A nanobody against a bacterial SCP2 domain-containing protein

The starting design is a nanobody of 118 residues that sits against helices and strands of its target, a bacterial SCP2 domain-containing protein. Every structure and binding outcome described here is computed rather than measured.

Target sequence: MKLSFLLFVLFLKLSRAARTHTAFKNYIGTVQLRILIKTADNRWGRVFIFDQGRVLSKSGADHPFDAALVWSDPNTAFKVMLAGTDEATFAAAAGGKVKVEGMAYYIQWFNDAVKLIM

Starting nanobody: QVQLVESGGGLVQAGGSLRLSCAASGSTSSINIMGWYRQAPGKERELVAAINLISGRTYYADSVKGRFTISRDNAKNTVYLQMNSLKPEDTAVYYCAAMIRGSIDIYWGQGTQVTVSS

Numbering runs sequentially along each chain, without an antibody scheme. The target's helical F90 is surrounded by the nanobody's I33, Y37, A50, A97, M99 and I106. Nearby, the nanobody's N32, N52 and R57 make polar contacts with the target's acidic D86 and E87. The CDR3 loop reaches both the target's strands and its helix bearing Q108, N111, D112 and K115. Each mutant is made from and compared with the baseline, the best design up to that point.

The first mutant changes I to V at positions 33, 104 and 106. In CDR1, I33 rests on the target's E87 and F90. In CDR3, I104 lies against the target's L69, V98, K99 and V100, and I106 against its F90, A93 and A94. What these substitutions produce is tighter predicted binding, and all three enter the baseline. V33 now meets the target's D86 and F90, V104 keeps the same partners, and V106 retains only the alanines. Valine is branched and nonpolar like isoleucine but one carbon smaller, which may allow closer seating, though no single substitution can be credited.

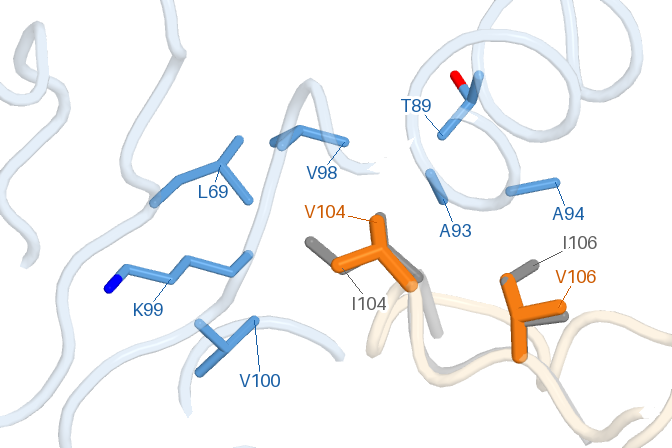
I to V at nanobody positions 104 and 106 near the target's L69, A93, A94 and V98 to V100, with old side chains gray, new ones orange and target residues blue. Here and below, any dashes link polar atoms that lie close in one sampled model; the description keeps to bonds found in a majority of the models.

The next substitution is S to R at position 30, a CDR1 site with no consistent target contact. It is predicted to be roughly binding-neutral and is not kept. The arginine only grazes the target's Q108 and D112. A positive charge could complement the aspartate, but so loose an approach probably offers little.

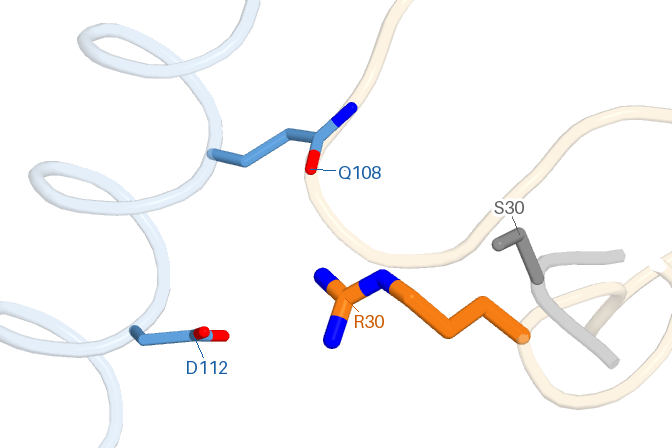
S to R at nanobody position 30, with the target's Q108 and D112.

G to V at position 35 adds a branched side chain in CDR1, where glycine just brushes the target's F90. This mutant should bind far less avidly than the baseline and is set aside. No reliable bound arrangement emerges, so there are no new contacts to inspect. Plausibly, glycine's lack of a side chain leaves room that the aromatic ring needs.

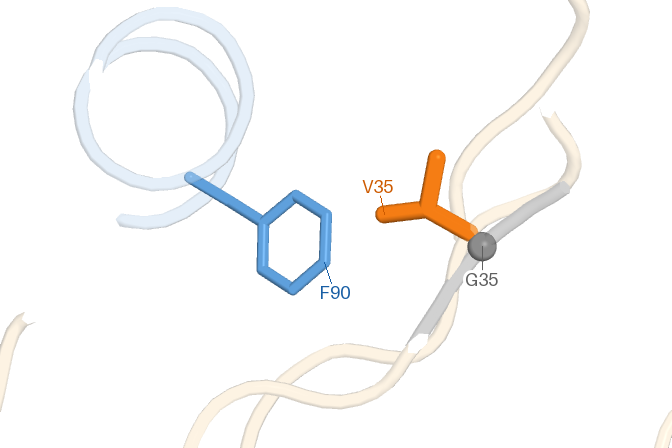
G to V at nanobody position 35, with the target's F90.

Another mutant pairs N to Y at position 52 with R to L at position 101. In CDR2, N52 lies against the target's E87, while in CDR3, R101 makes a backbone hydrogen bond to the target's Q108 and a salt bridge with its D112. The modelled result is much weaker binding, and the pair is dropped. The complex cannot be placed with confidence. Leucine cannot form the salt bridge and tyrosine adds bulk, so either could contribute.

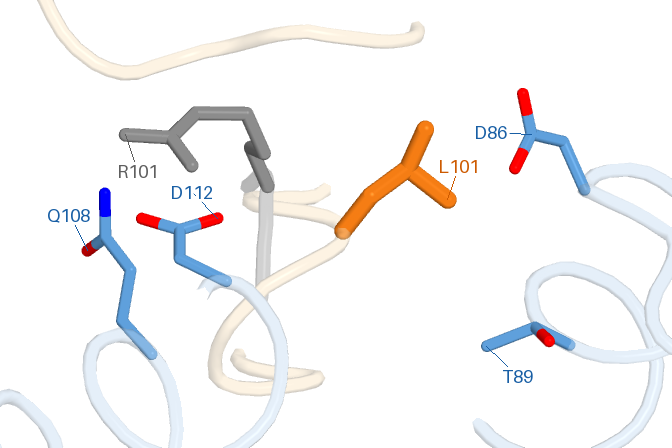
R to L at nanobody position 101, with the target's D86, T89, Q108 and D112.

G to N at position 35 puts a polar amide in place of the glycine that skims the target's F90. It is a large predicted loss for binding, and glycine stays. Again there is no dependable model of the complex. Since polar and nonpolar side chains of modest size fare alike, lack of space is a likelier cause than polarity.

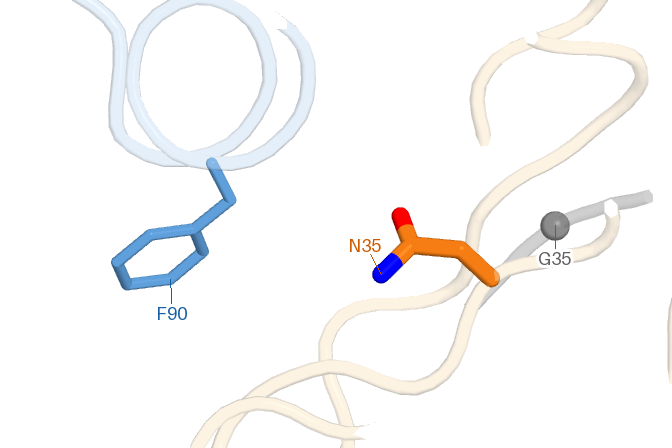
G to N at nanobody position 35, with the target's F90.

G to F at position 35 offers an aromatic ring at the same site beside the target's F90. The mutant is expected to bind far less avidly than the baseline and is discarded. Aromatic rings can stack favorably, but no convincing binding geometry appears here. Together, the three replacements suggest that the site needs to stay open, whether for the target or for the nanobody's own fold.

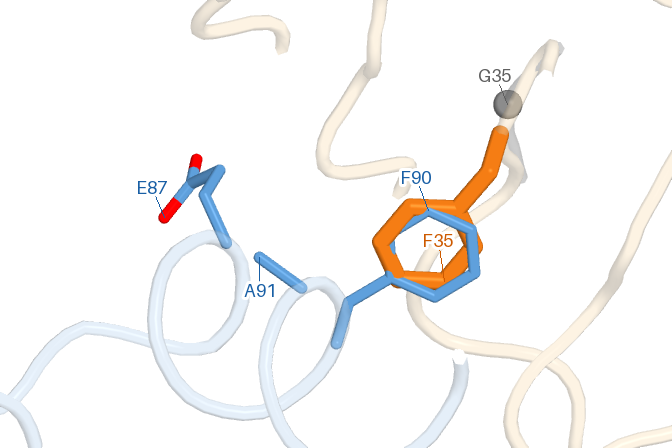
G to F at nanobody position 35, laid onto the earlier design's pose, with the target's E87, F90 and A91.

N to Y at position 52 is next combined with R to S at position 101, replacing the asparagine against the target's E87 and the arginine that engages its Q108 and D112. What this produces is weaker predicted binding, so the baseline stands. Y52 lies on the target's D86 and E87, but S101 makes only glancing contact with its Q108 and K115. The nanobody's V33 also loses the target's D86, and its A50 loses F90. Both the missing salt bridge and the disturbed packing may matter. Alongside Y52, serine is less damaging than leucine, perhaps because it better suits the polar helix face.

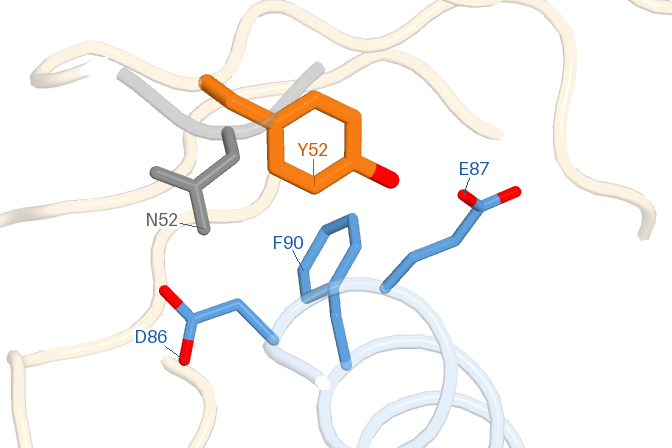
N to Y at nanobody position 52, with the target's D86, E87 and F90.

G to S at position 102 alters a CDR3 residue whose backbone hydrogen-bonds to the target's N111. The substitution is a predicted gain for binding and joins the baseline. Serine keeps that bond, rests against the target's Q108, and adds hydrogen bonds to its D112 and K115. A hydroxyl can both donate and accept, which probably suits it to a spot between an acidic and a basic side chain.

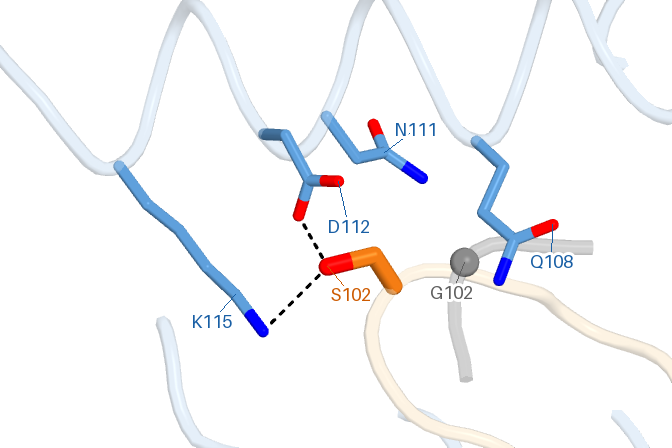
G to S at nanobody position 102, with the target's Q108, N111, D112 and K115.

The following mutant carries I to F at position 100, R to K at position 101 and S to P at position 103. The nanobody's I100 lightly touches the target's Q108, its R101 bonds to Q108 and D112, and its S103 lies against Q108. This mutant should bind much less avidly than the baseline and is not retained. It yields no trustworthy complex. Phenylalanine adds bulk, lysine has a shorter reach and proline restricts the backbone, and any of these might upset the loop.

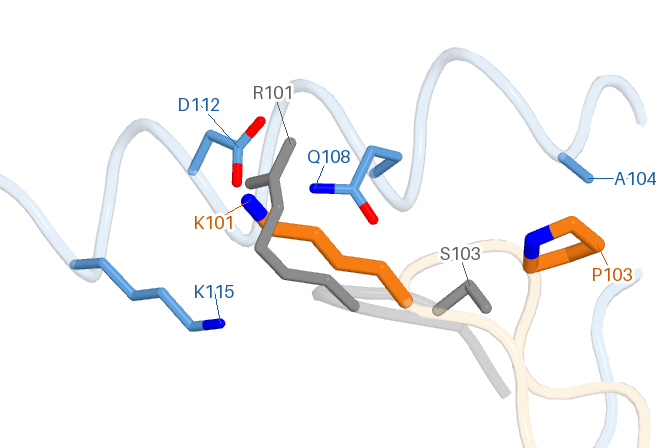
R to K at nanobody position 101 and S to P at position 103, with the target's A104, Q108, D112 and K115.

In CDR1, N to S at position 32 comes with M to V at position 34. N32 touches and hydrogen-bonds to the target's D86, while M34 has only marginal contact with its F90. The computed effect is tighter binding, and both substitutions are carried forward. S32 makes only light contact with D86, and V34 remains marginal to F90. The contacts do not explain the gain, nor can it be assigned to either substitution alone.

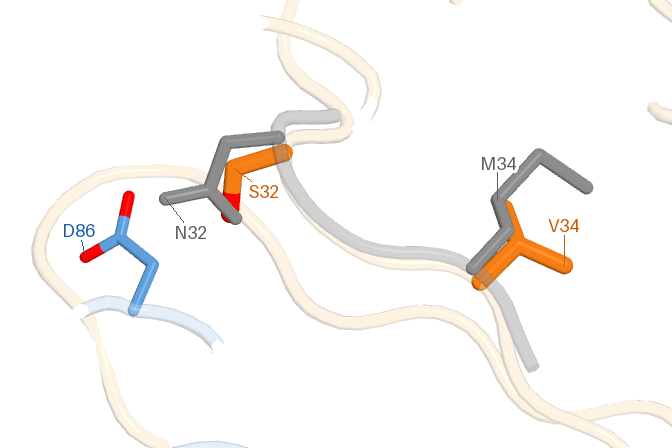
N to S at nanobody position 32 and M to V at position 34, with the target's D86.

S to H at position 32 enlarges the residue that now skims the target's D86. This is a predicted loss for binding, and serine remains. Histidine does form a hydrogen bond to D86, as asparagine did. Its bulk, or the cost of stripping water from the polar groups, may outweigh that bond.

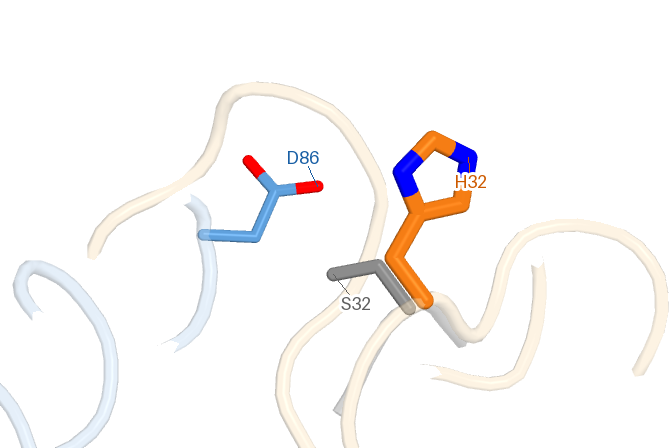
S to H at nanobody position 32, with the target's D86.

S to T at position 102 adds a methyl group to the serine that bonds to the target's N111, D112 and K115. The mutant is expected to bind far less avidly than the baseline and is rejected. Threonine keeps the backbone bond to N111 and presses against the target's Q108 and D112, but the hydrogen bonds to D112 and K115 vanish. The nanobody's R101 also loses its backbone bond to Q108. A branch so near the backbone probably misdirects the hydroxyl and shifts the loop.

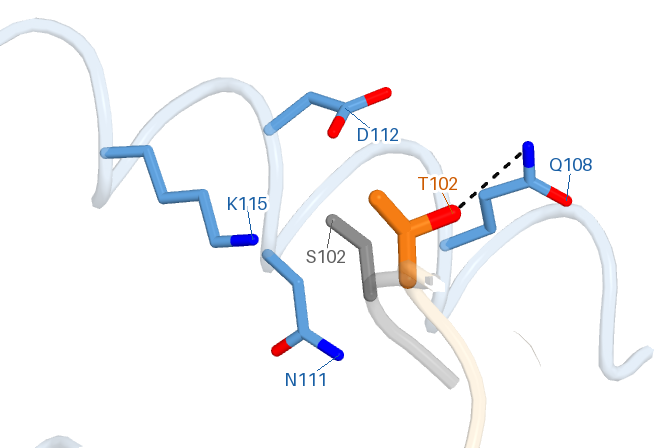
S to T at nanobody position 102, with the target's Q108, N111, D112 and K115.

S to G at position 102 removes the side chain facing the target's D112 and K115. What this reversion produces is weaker modelled binding, so serine is kept. Only the backbone bond to the target's N111 survives, supporting the inference that a well-placed hydroxyl is what serine contributes.

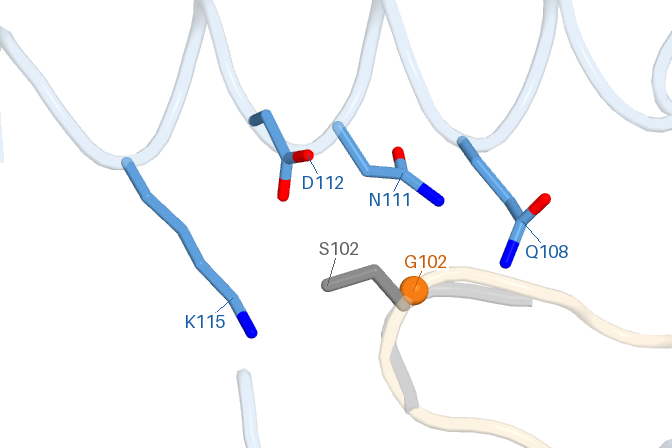
S to G at nanobody position 102, with the target's Q108, N111, D112 and K115.

S to T at position 55 changes a CDR2 residue that has no persistent contact with the target. It is computed to be about binding-neutral and is not adopted. Threonine likewise stays clear of the target, presumably leaving the extra methyl group nothing to help or hinder.

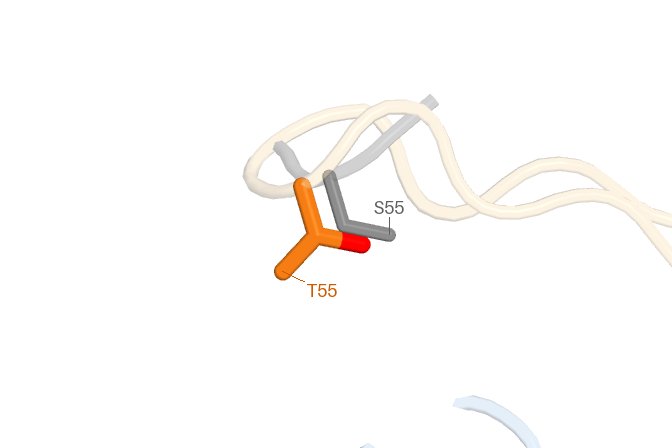
S to T at nanobody position 55, with no target residue near enough to be drawn.

M to L at position 99 replaces a CDR3 methionine lying against the target's D86, T89 and F90. This mutant should bind more avidly than the baseline, and it takes over that role. Leucine has the same partners, so the contacts alone do not account for the difference. Its less flexible side chain may fill this spot at a lower cost in lost motion.

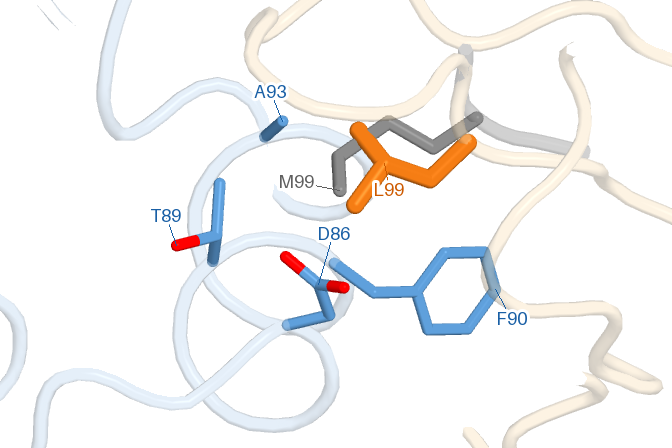
M to L at nanobody position 99, with the target's D86, T89, F90 and A93.

S to L at position 102 puts a hydrocarbon side chain where serine bonds to the target's N111, D112 and K115. It is a predicted loss for binding and is left out. Leucine keeps the backbone bond to N111 and lies against all three residues, but cannot hydrogen-bond to the charged groups. The nanobody's R101 also loses its bond to Q108 and its salt bridge with D112. Nonpolar packing seems a poor exchange for these interactions, although the larger penalty with threonine suggests that shape matters as well as size.

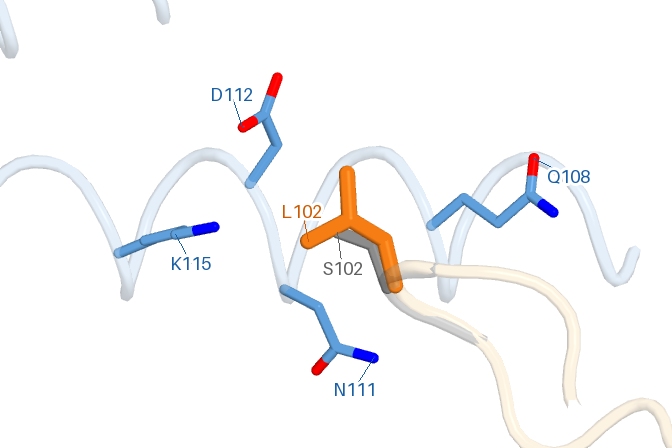
S to L at nanobody position 102, with the target's Q108, N111, D112 and K115.

The best design overall is the one that gained L99, and it also carries S32, V33, V34, S102, V104 and V106. Its interface is modelled with confidence, and it is predicted to bind far better than the starting nanobody.

Final nanobody: QVQLVESGGGLVQAGGSLRLSCAASGSTSSISVVGWYRQAPGKERELVAAINLISGRTYYADSVKGRFTISRDNAKNTVYLQMNSLKPEDTAVYYCAALIRSSVDVYWGQGTQVTVSS

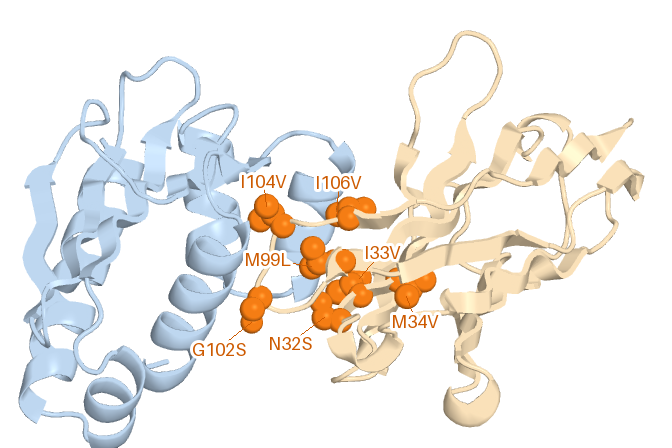
The whole final complex, with the target pale blue, the nanobody pale orange and side chains that differ from the start as orange spheres.

Against this target, the predictions favor a close, largely nonpolar fit around its F90, supplied by the nanobody's V33, Y37, A50, A97 and L99, with glycine left at position 35. The nanobody's Y37, V106 and W108 cover the target's A94, while V104 meets the strands at the target's L69, V98 and K99. The valines at positions 33, 104 and 106 are supported only as a group. Beside the target's acidic D86 and E87, the favored design has small polar residues, S32 and N52.

On the target's polar helix, the predictions favor serine at nanobody position 102, bonding to N111, D112 and K115. They also support keeping R101 for its salt bridge with D112, although it is never changed alone. They argue against adding a side chain at position 35, using histidine at position 32, or putting glycine, threonine or leucine at position 102, and they show no benefit from the peripheral substitutions at positions 30 and 55.